A nanobody against immunity protein Imm1 from Saccharothrix

Target, Imm1: MRFTAGWTVHLPDSHRDGGEVRTIATAADVDALVVELGKDASEVAWIHHADRPLIPAPFTGEPGPDHILNAGIAYGYGYLGYLDPDHDFHHPVGDPASPVYHSDSEEFDAGSGIPVETLTSALKEFLATAQRPTCVDWTPASP

Starting nanobody: EVQLVESGGGVVQPGGSLRLSCVASRISTPYSPFAWYRQTPGNQRDWLATIGPMALGMYADSVKGRFTVSRDNAKNTVYLQMNSLRPEDTALYYCRDTYIFYWGQGTLVTVSS

This is the structural model for those sequences.
């Protein structure tokens, strides 16, 4: 079982950003990913599980991933966004004090931030199951 | 190497519309997410919209209901339809494949009466 994770890394004093793409195959790989996402220069990762099918895109008909999993760390919280054929776009029910995270890929709702340890557990569950993690509660993302 | 070319910017009155295009010479995958950003002088680039897998559009609160992102994979092109433009939408607009970690030159949008 494996997933890929890709994210932007901001470079100081540069007109260019860097980036990382990793294949995650083990629980230890998830731990290392979370360390990288916790760095101030790291933006939100787009995560795609290799065991999930490609499906026709609704508007173009071209084959693409059947899911979204975005993962990031900001303000001392973990943030997640999830979509698949069985679940509309959702964010976790997190700490009410957690702020909106305006990332480079989406806005994560205020109150959706979770402990980084919980983010790690969610990503390990996704690695193992290819399904929306059950170790967090989910609520529809704000329209 | 990959090159990103934004186009479609111009001068428009408040309330007007513009359609921006983003063409990549090659893309990371046929279904890589693409995103639009804008930048005013002295500020960091601000994320506006992403078109992801399944053609799902995601939008910053500041542009929801006014901007629509779409994609034509056969042409390696992403579009940003901007309606109900306001003076505060004046900026240099950029696009990027989320797996390609550099920027084009952008396209300038000026909204003025």
């Amino acid at each position: 079982m494996r997933f890929t994770a890709g994210w932007t890394v901001h470079l100081p004093d540069s007109h260019r950003d860097g980036g990382e793409v990793r294949t995650i195959a083990t629980a230890a790989d998830v731990d290392a990913l979370v360390v990288e996402l916790g760095k101030d220069a790291s933006e939100v990762a787009w995560i795609h599980h290799a065991d999930r099918p490609l499906i026709p895109a609704p508007f173009t008909g071209e084959p693409g991933p059947d899911h979204i999993l975005n993962a990031g760390i900001a303000y001392g919280y973990g943030y997640l966004g999830y979509l698949d054929p069985d679940h509309d776009f959702h964010h976790p029910v997190g700490d009410p004090a957690s702020p909106v995270y305006h990332s480079d890929s989406e806005e994560f709702d205020a109150g959706s931030g979770i402990p980084v340890e919980t983010l790690t557990s969610a990503l390990k569950e996704f690695l193992a199951t290819a399904q929306r993690p059950t170790c967090v509660d989910w609520t529809p993302a704000s329209p | 190497e990959v090159q990103l070319v934004e186009s479609g910017g111009g001068v428009v009155q408040p309330g007007g519309s513009l359609r921006l295009s983003c063409v990549a010479s090659r893309i990371s995958t046929p279904y890589s997410p693409f995103a639009w950003y804008r930048q005013t002088p002295g500020n960091q680039r601000d994320w506006l919209a992403t078109i992801g897998p399944m053609a799902l559009g995601m939008y910053a609160d500041s542009v929801k209901g006014r901007f629509t992102v779409s994609r034509d994979n056969a042409k390696n092109t992403v579009y940003l339809q901007m309606n109900s433009l306001r003076p505060e939408d004046t900026a240099l607009y950029y696009c990027r494949d989320t797996y390609i970690f550099y920027w084009g030159q952008g396209t300038l949008v000026t909204v003025s009466s």

The nanobody's CDR2 lies against a largely hydrophobic part of Imm1 around W46, I68 and F89. CDR3 meets the strands bearing T8 and G19, CDR1 reaches G64 and P65, and the framework lines an acidic loop, H102 to E107. Numbering is sequential along each chain, with no antibody scheme, and all substitutions are in the binder. Every structure is a model, and every ranking is a prediction of binding from those models, with nothing measured.

1. Y31S, M54L and F101R replace residues that rest, respectively, on target G64 and P65, on I55 and D66, and on W7, T8, G18 and G19. The mutant ranks lower than the starting design. S31 keeps only G64, L54 moves to L83, and R101 keeps only G19. Lost aromatic packing is a plausible cause, though the substitutions cannot be separated.

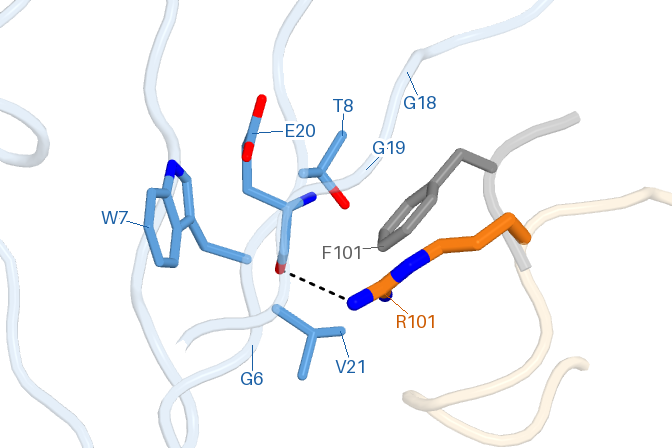
F101R near target W7, T8, G18 and G19, with the old side chain gray, the new one orange and target residues blue. Throughout, dashed lines are the polar contacts of just the one model drawn; the text goes by what most predictions agree on, which may be fewer bonds.

2. F101W alone enlarges the ring lying on target W7, T8, G18 and G19. The rank is essentially unchanged, and F101 stays. Tryptophan leaves W7 but reaches V21 and hydrogen bonds to T8 and the D17 backbone. This glycine-rich surface seems to accept either flat ring.

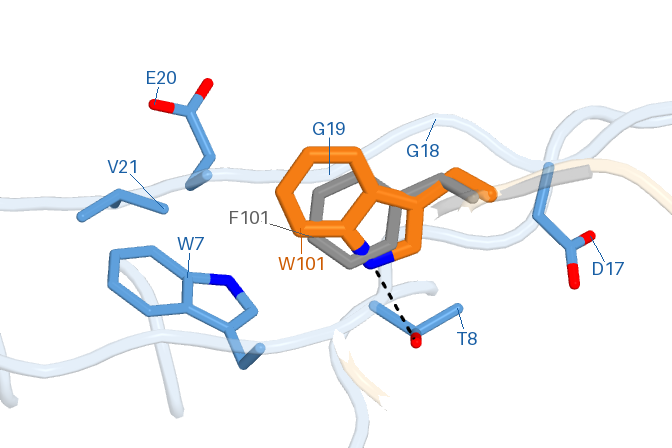
F101W near target T8, D17, G18, G19 and V21.

3. T50N alters a CDR2 residue that packs on target W46 and hydrogen bonds to the S105 backbone. It ranks lower. Asparagine keeps both interactions, and binder W103 gains target D17, so the contacts leave the decline unexplained.

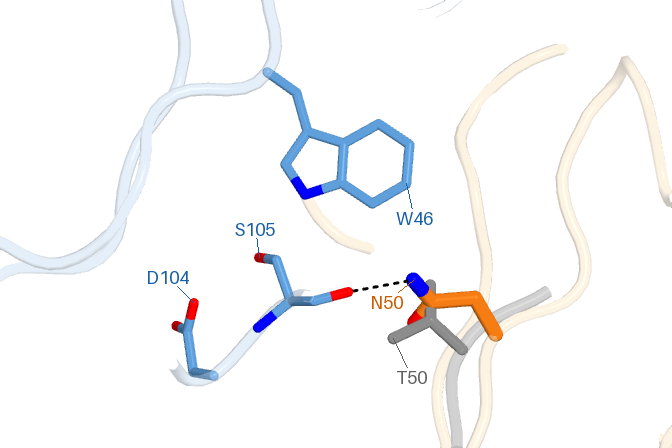
T50N beside target W46, D104 and S105.

4. L56P replaces the CDR2 leucine that sits against target I68. The mutant ranks far lower and cannot be placed reliably on the target. Proline may both shorten the hydrophobic reach and distort the loop.

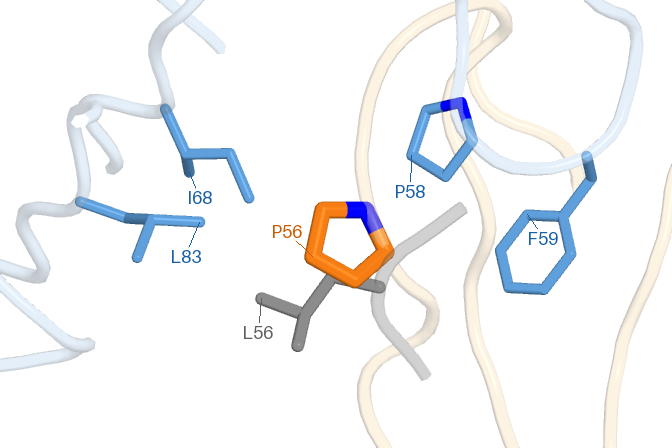
L56P near target P58, F59, I68 and L83.

5. P53D puts a carboxylate where CDR2 packs on target W46, P65 and I68. This mutant ranks higher and becomes the working design. D53 retains I68 and hydrogen bonds to H48, while framework R71 and N73 now engage target F59. The histidine offers a polar partner that proline cannot use, and a freer backbone may also let the loop settle.

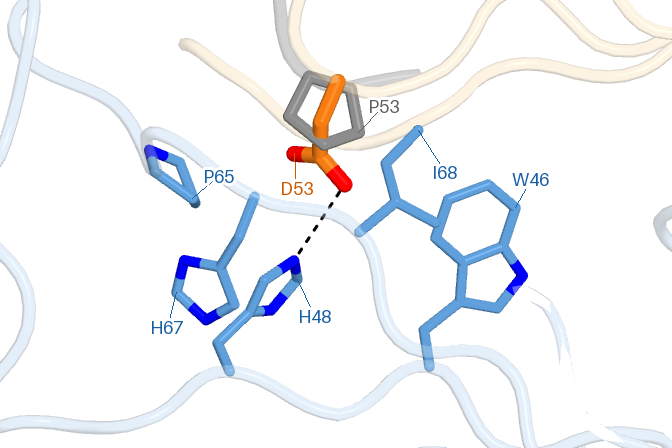
P53D among target W46, H48, P65 and I68.

6. Y31L, M54N and M58I come together. In the working design, Y31 covers target G64 and P65, M54 meets D66 and L83, and M58 spans W46, I68, F89 and E106. The result ranks much lower. L31 loses G64, N54 only grazes P58, I58 loses I68, and framework hydrogen bonds to target H102 disappear. Thinner hydrophobic packing may be responsible.

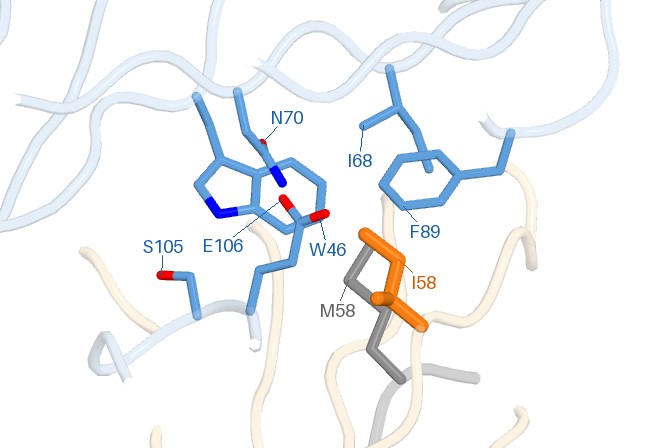
M58I near target W46, I68, F89 and E106.

7. L56R, Y59I and Y99F change a leucine nestled among target I68, L83 and F89, a tyrosine skimming E107, and another resting on G6. The rank falls steeply, and no dependable binding mode emerges. A charge in the hydrophobic cluster is the natural suspect, but is not tested alone.

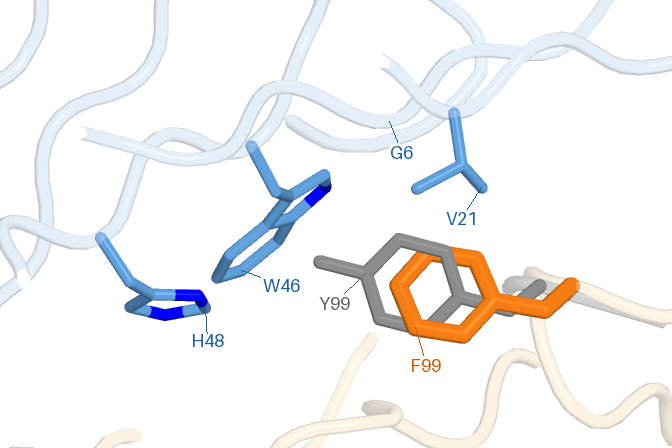
Y99F near target G6, V21, W46 and H48, with the mutant laid onto the earlier design's pose.

8. G52F, M54K and L56F rework CDR2, where G52 hardly reaches target W46, M54 lies on D66 and L83, and L56 on I68, L83 and F89. This mutant ranks far below the working design. The binder shifts: F52 takes up W46, F89 and E106, F56 moves toward S142 and P143, and K54 finds no stable partner. The added bulk probably does not fit the original arrangement.

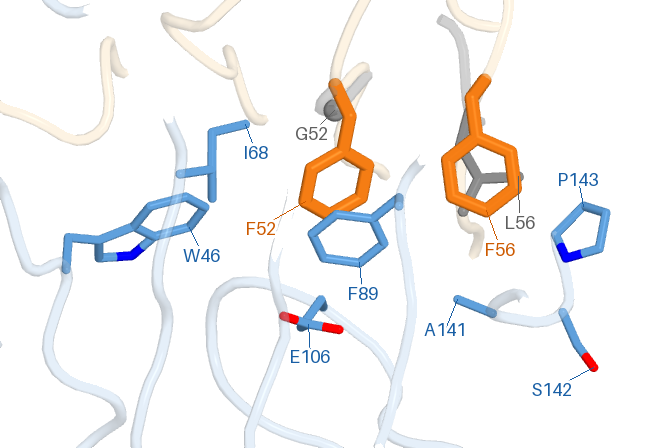
L56F and G52F near target W46, F89, E106 and P143, with the old binder laid onto the new pose.

9. P30K, D53S and F101H replace the proline on target E62, the aspartate bonded to H48, and the ring over T8, G18 and G19. The combination ranks much lower, and its placement is uncertain. Losing the carboxylate beside H48 could contribute, as could either other substitution.

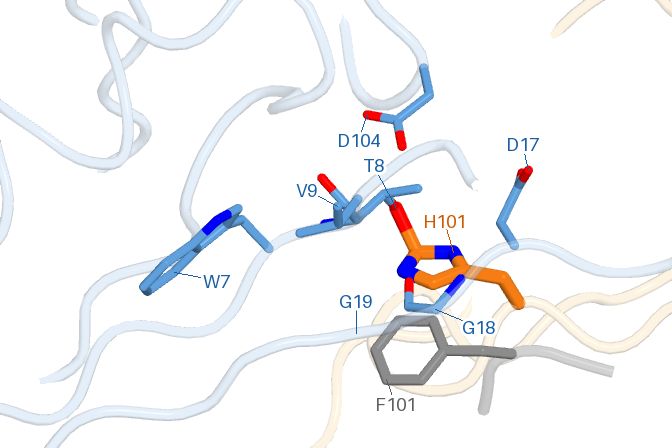
F101H near target W7, T8, G18 and G19.

10. M54N, A55N and R96N introduce asparagines. M54 touches target D66 and L83, A55 touches P58 and F59, and R96 bonds to T8 and forms a salt bridge with D17. A far lower rank follows. N55 keeps its neighbours, but N54 moves to I68 and N96 has no lasting contact. A short, neutral amide cannot replace the salt bridge, which may explain part of the drop.

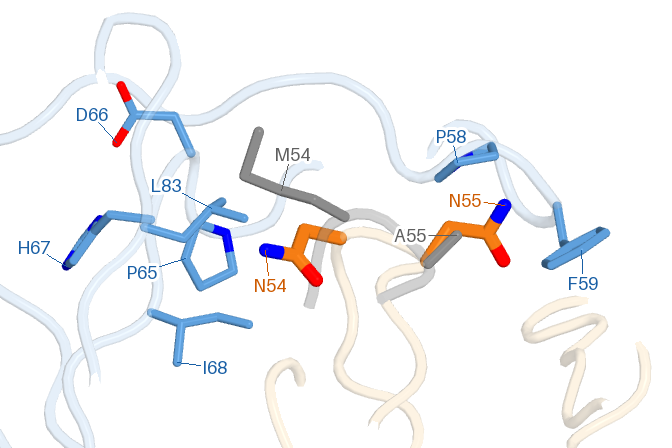
M54N and A55N near target P58, F59, D66, I68 and L83.

11. G52K adds a long, charged side chain where glycine only brushes target W46. On its own it ranks far lower, leaving no convincing complex. Taken with the G52F mutant, this suggests that the position lacks room or needs glycine's backbone freedom.

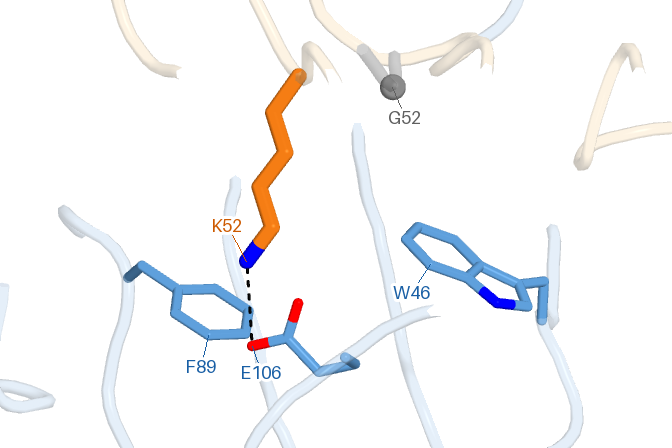
G52K near target W46, F89 and E106.

12. I51A trims a CDR2 residue in marginal contact with target F59. The rank is much lower, and the binder's position is unresolved. So faint a contact hardly accounts for this; the side chain more likely supports CDR2 from within the nanobody.

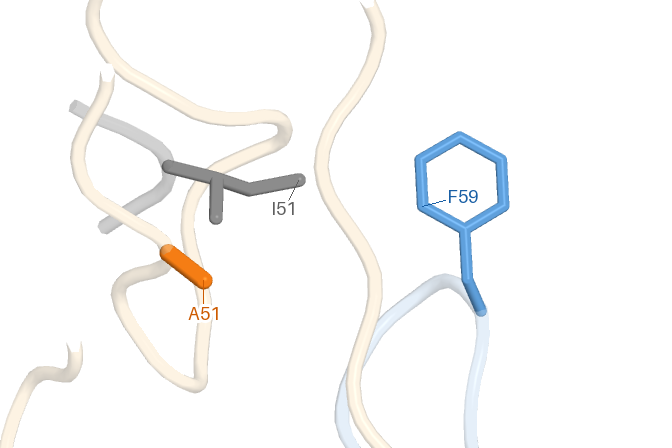
I51A beside target F59.

13. Y59H, R96T and F101L alter the tyrosine skirting target E107, the arginine paired with D17 and T8, and the ring on the strands beside them. The mutant ranks far lower and yields no trustworthy orientation. Removing both the charge and the flat ring may loosen CDR3, though a role for Y59H is not excluded.

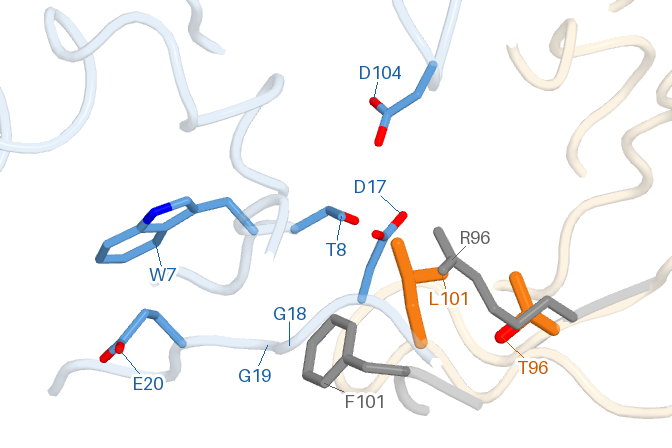
F101L and R96T near target W7, T8, D17, G18 and G19.

14. Y31W, I51L and M58L act on the ring over target G64 and P65, the isoleucine just reaching F59, and the methionine across W46, I68, F89 and E106. Ranking higher, this mutant becomes the working design. W31 covers the same pair, L51 packs on F59, and L58 keeps only F89 and E106. Binder M54 gains H67, while N73 loses its hydrogen bond to F59. Refined nonpolar fit is a likely reason, but the credit belongs to the set.

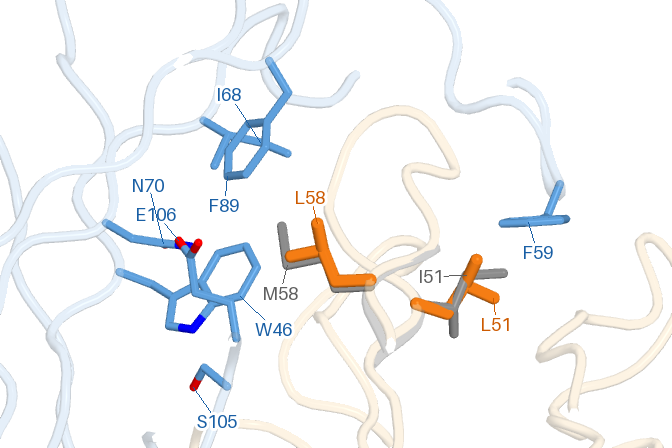
M58L and I51L near target W46, F59, F89 and E106.

15. L58Y, T98Y and F101S change the residues on target F89 and E106, on W46, and on T8, G18 and G19, respectively. The mutant ranks lower than the new working design. The binder moves, with Y58 trading F89 for W46 and S105, Y98 hydrogen bonding to D104, and S101 making backbone bonds to G18 and G19. These gains apparently fail to offset losses that include the bond from binder Y37 to target D104.

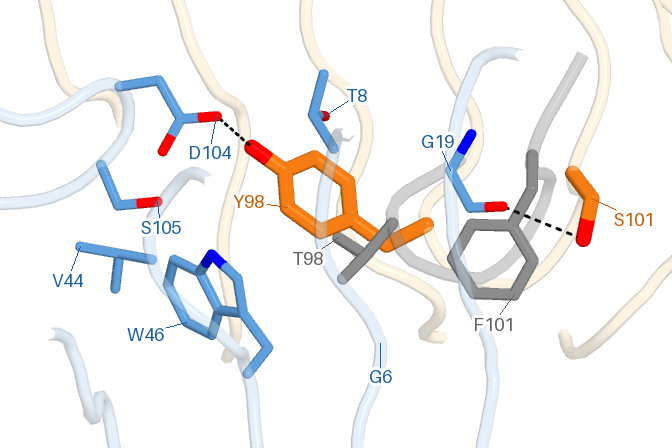
F101S and T98Y near target T8, G19, W46 and D104, with the old binder laid onto the new pose.

16. P30H, W31T and L58H replace residues packed on target T60 and E62, on G64 and P65, and on F89 and E106. It ranks far lower, with no well-defined pose. More polar side chains probably weaken the packing of CDR1 and CDR2 together.

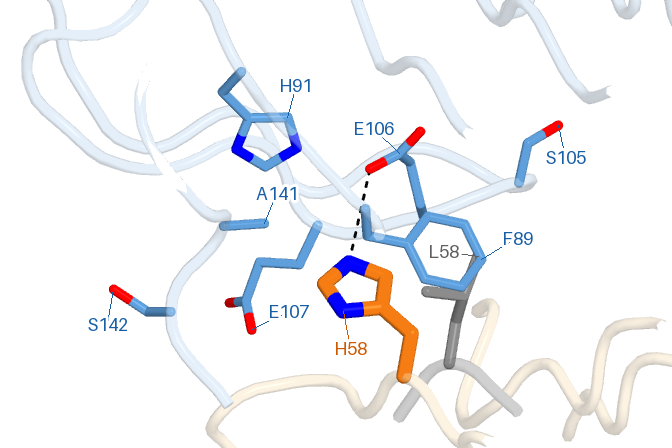
L58H near target F89, S105, E106 and E107.

The best design is mutant 14, carrying Y31W, I51L, P53D and M58L. It ranks far higher than the start, and its interface is predicted with confidence.

Final nanobody: EVQLVESGGGVVQPGGSLRLSCVASRISTPWSPFAWYRQTPGNQRDWLATLGDMALGLYADSVKGRFTVSRDNAKNTVYLQMNSLRPEDTALYYCRDTYIFYWGQGTLVTVSS

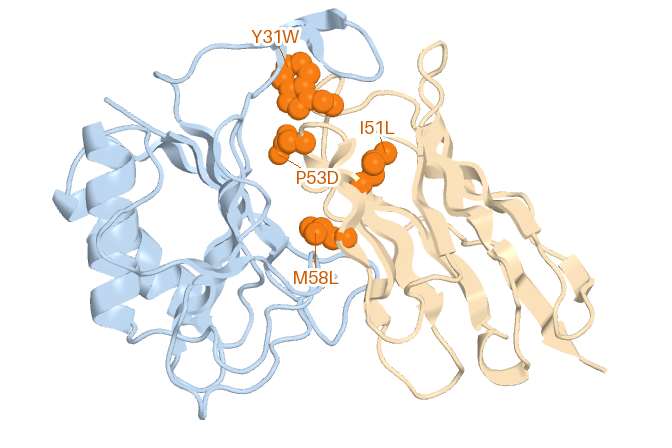
The final complex, with the target pale blue, the binder pale orange and side chains that differ from the start as orange spheres.

The predictions favor a largely nonpolar CDR2 with a well-placed polar group. Leucines at binder 51, 56 and 58 and methionine at 54 cover target F59, I68, L83 and F89, while aspartate at 53 pairs with H48. Position 52 does best as glycine and 50 as threonine. On the flanks, the models favor an aromatic at 31 over target G64 and P65, phenylalanine or tryptophan at 101 over G18 and G19, and arginine at 96 opposite D17, although much of this evidence comes from combined substitutions. Framework Y37, D46 and W47 hold the target loop from H102 to E107, but are never varied.

The predictions argue most directly against proline at 56, lysine at 52, alanine at 51 and asparagine at 50. Less directly, they discourage crowding CDR2 with large rings or trading the packing residues at 31, 54, 58 and 101 for polar ones.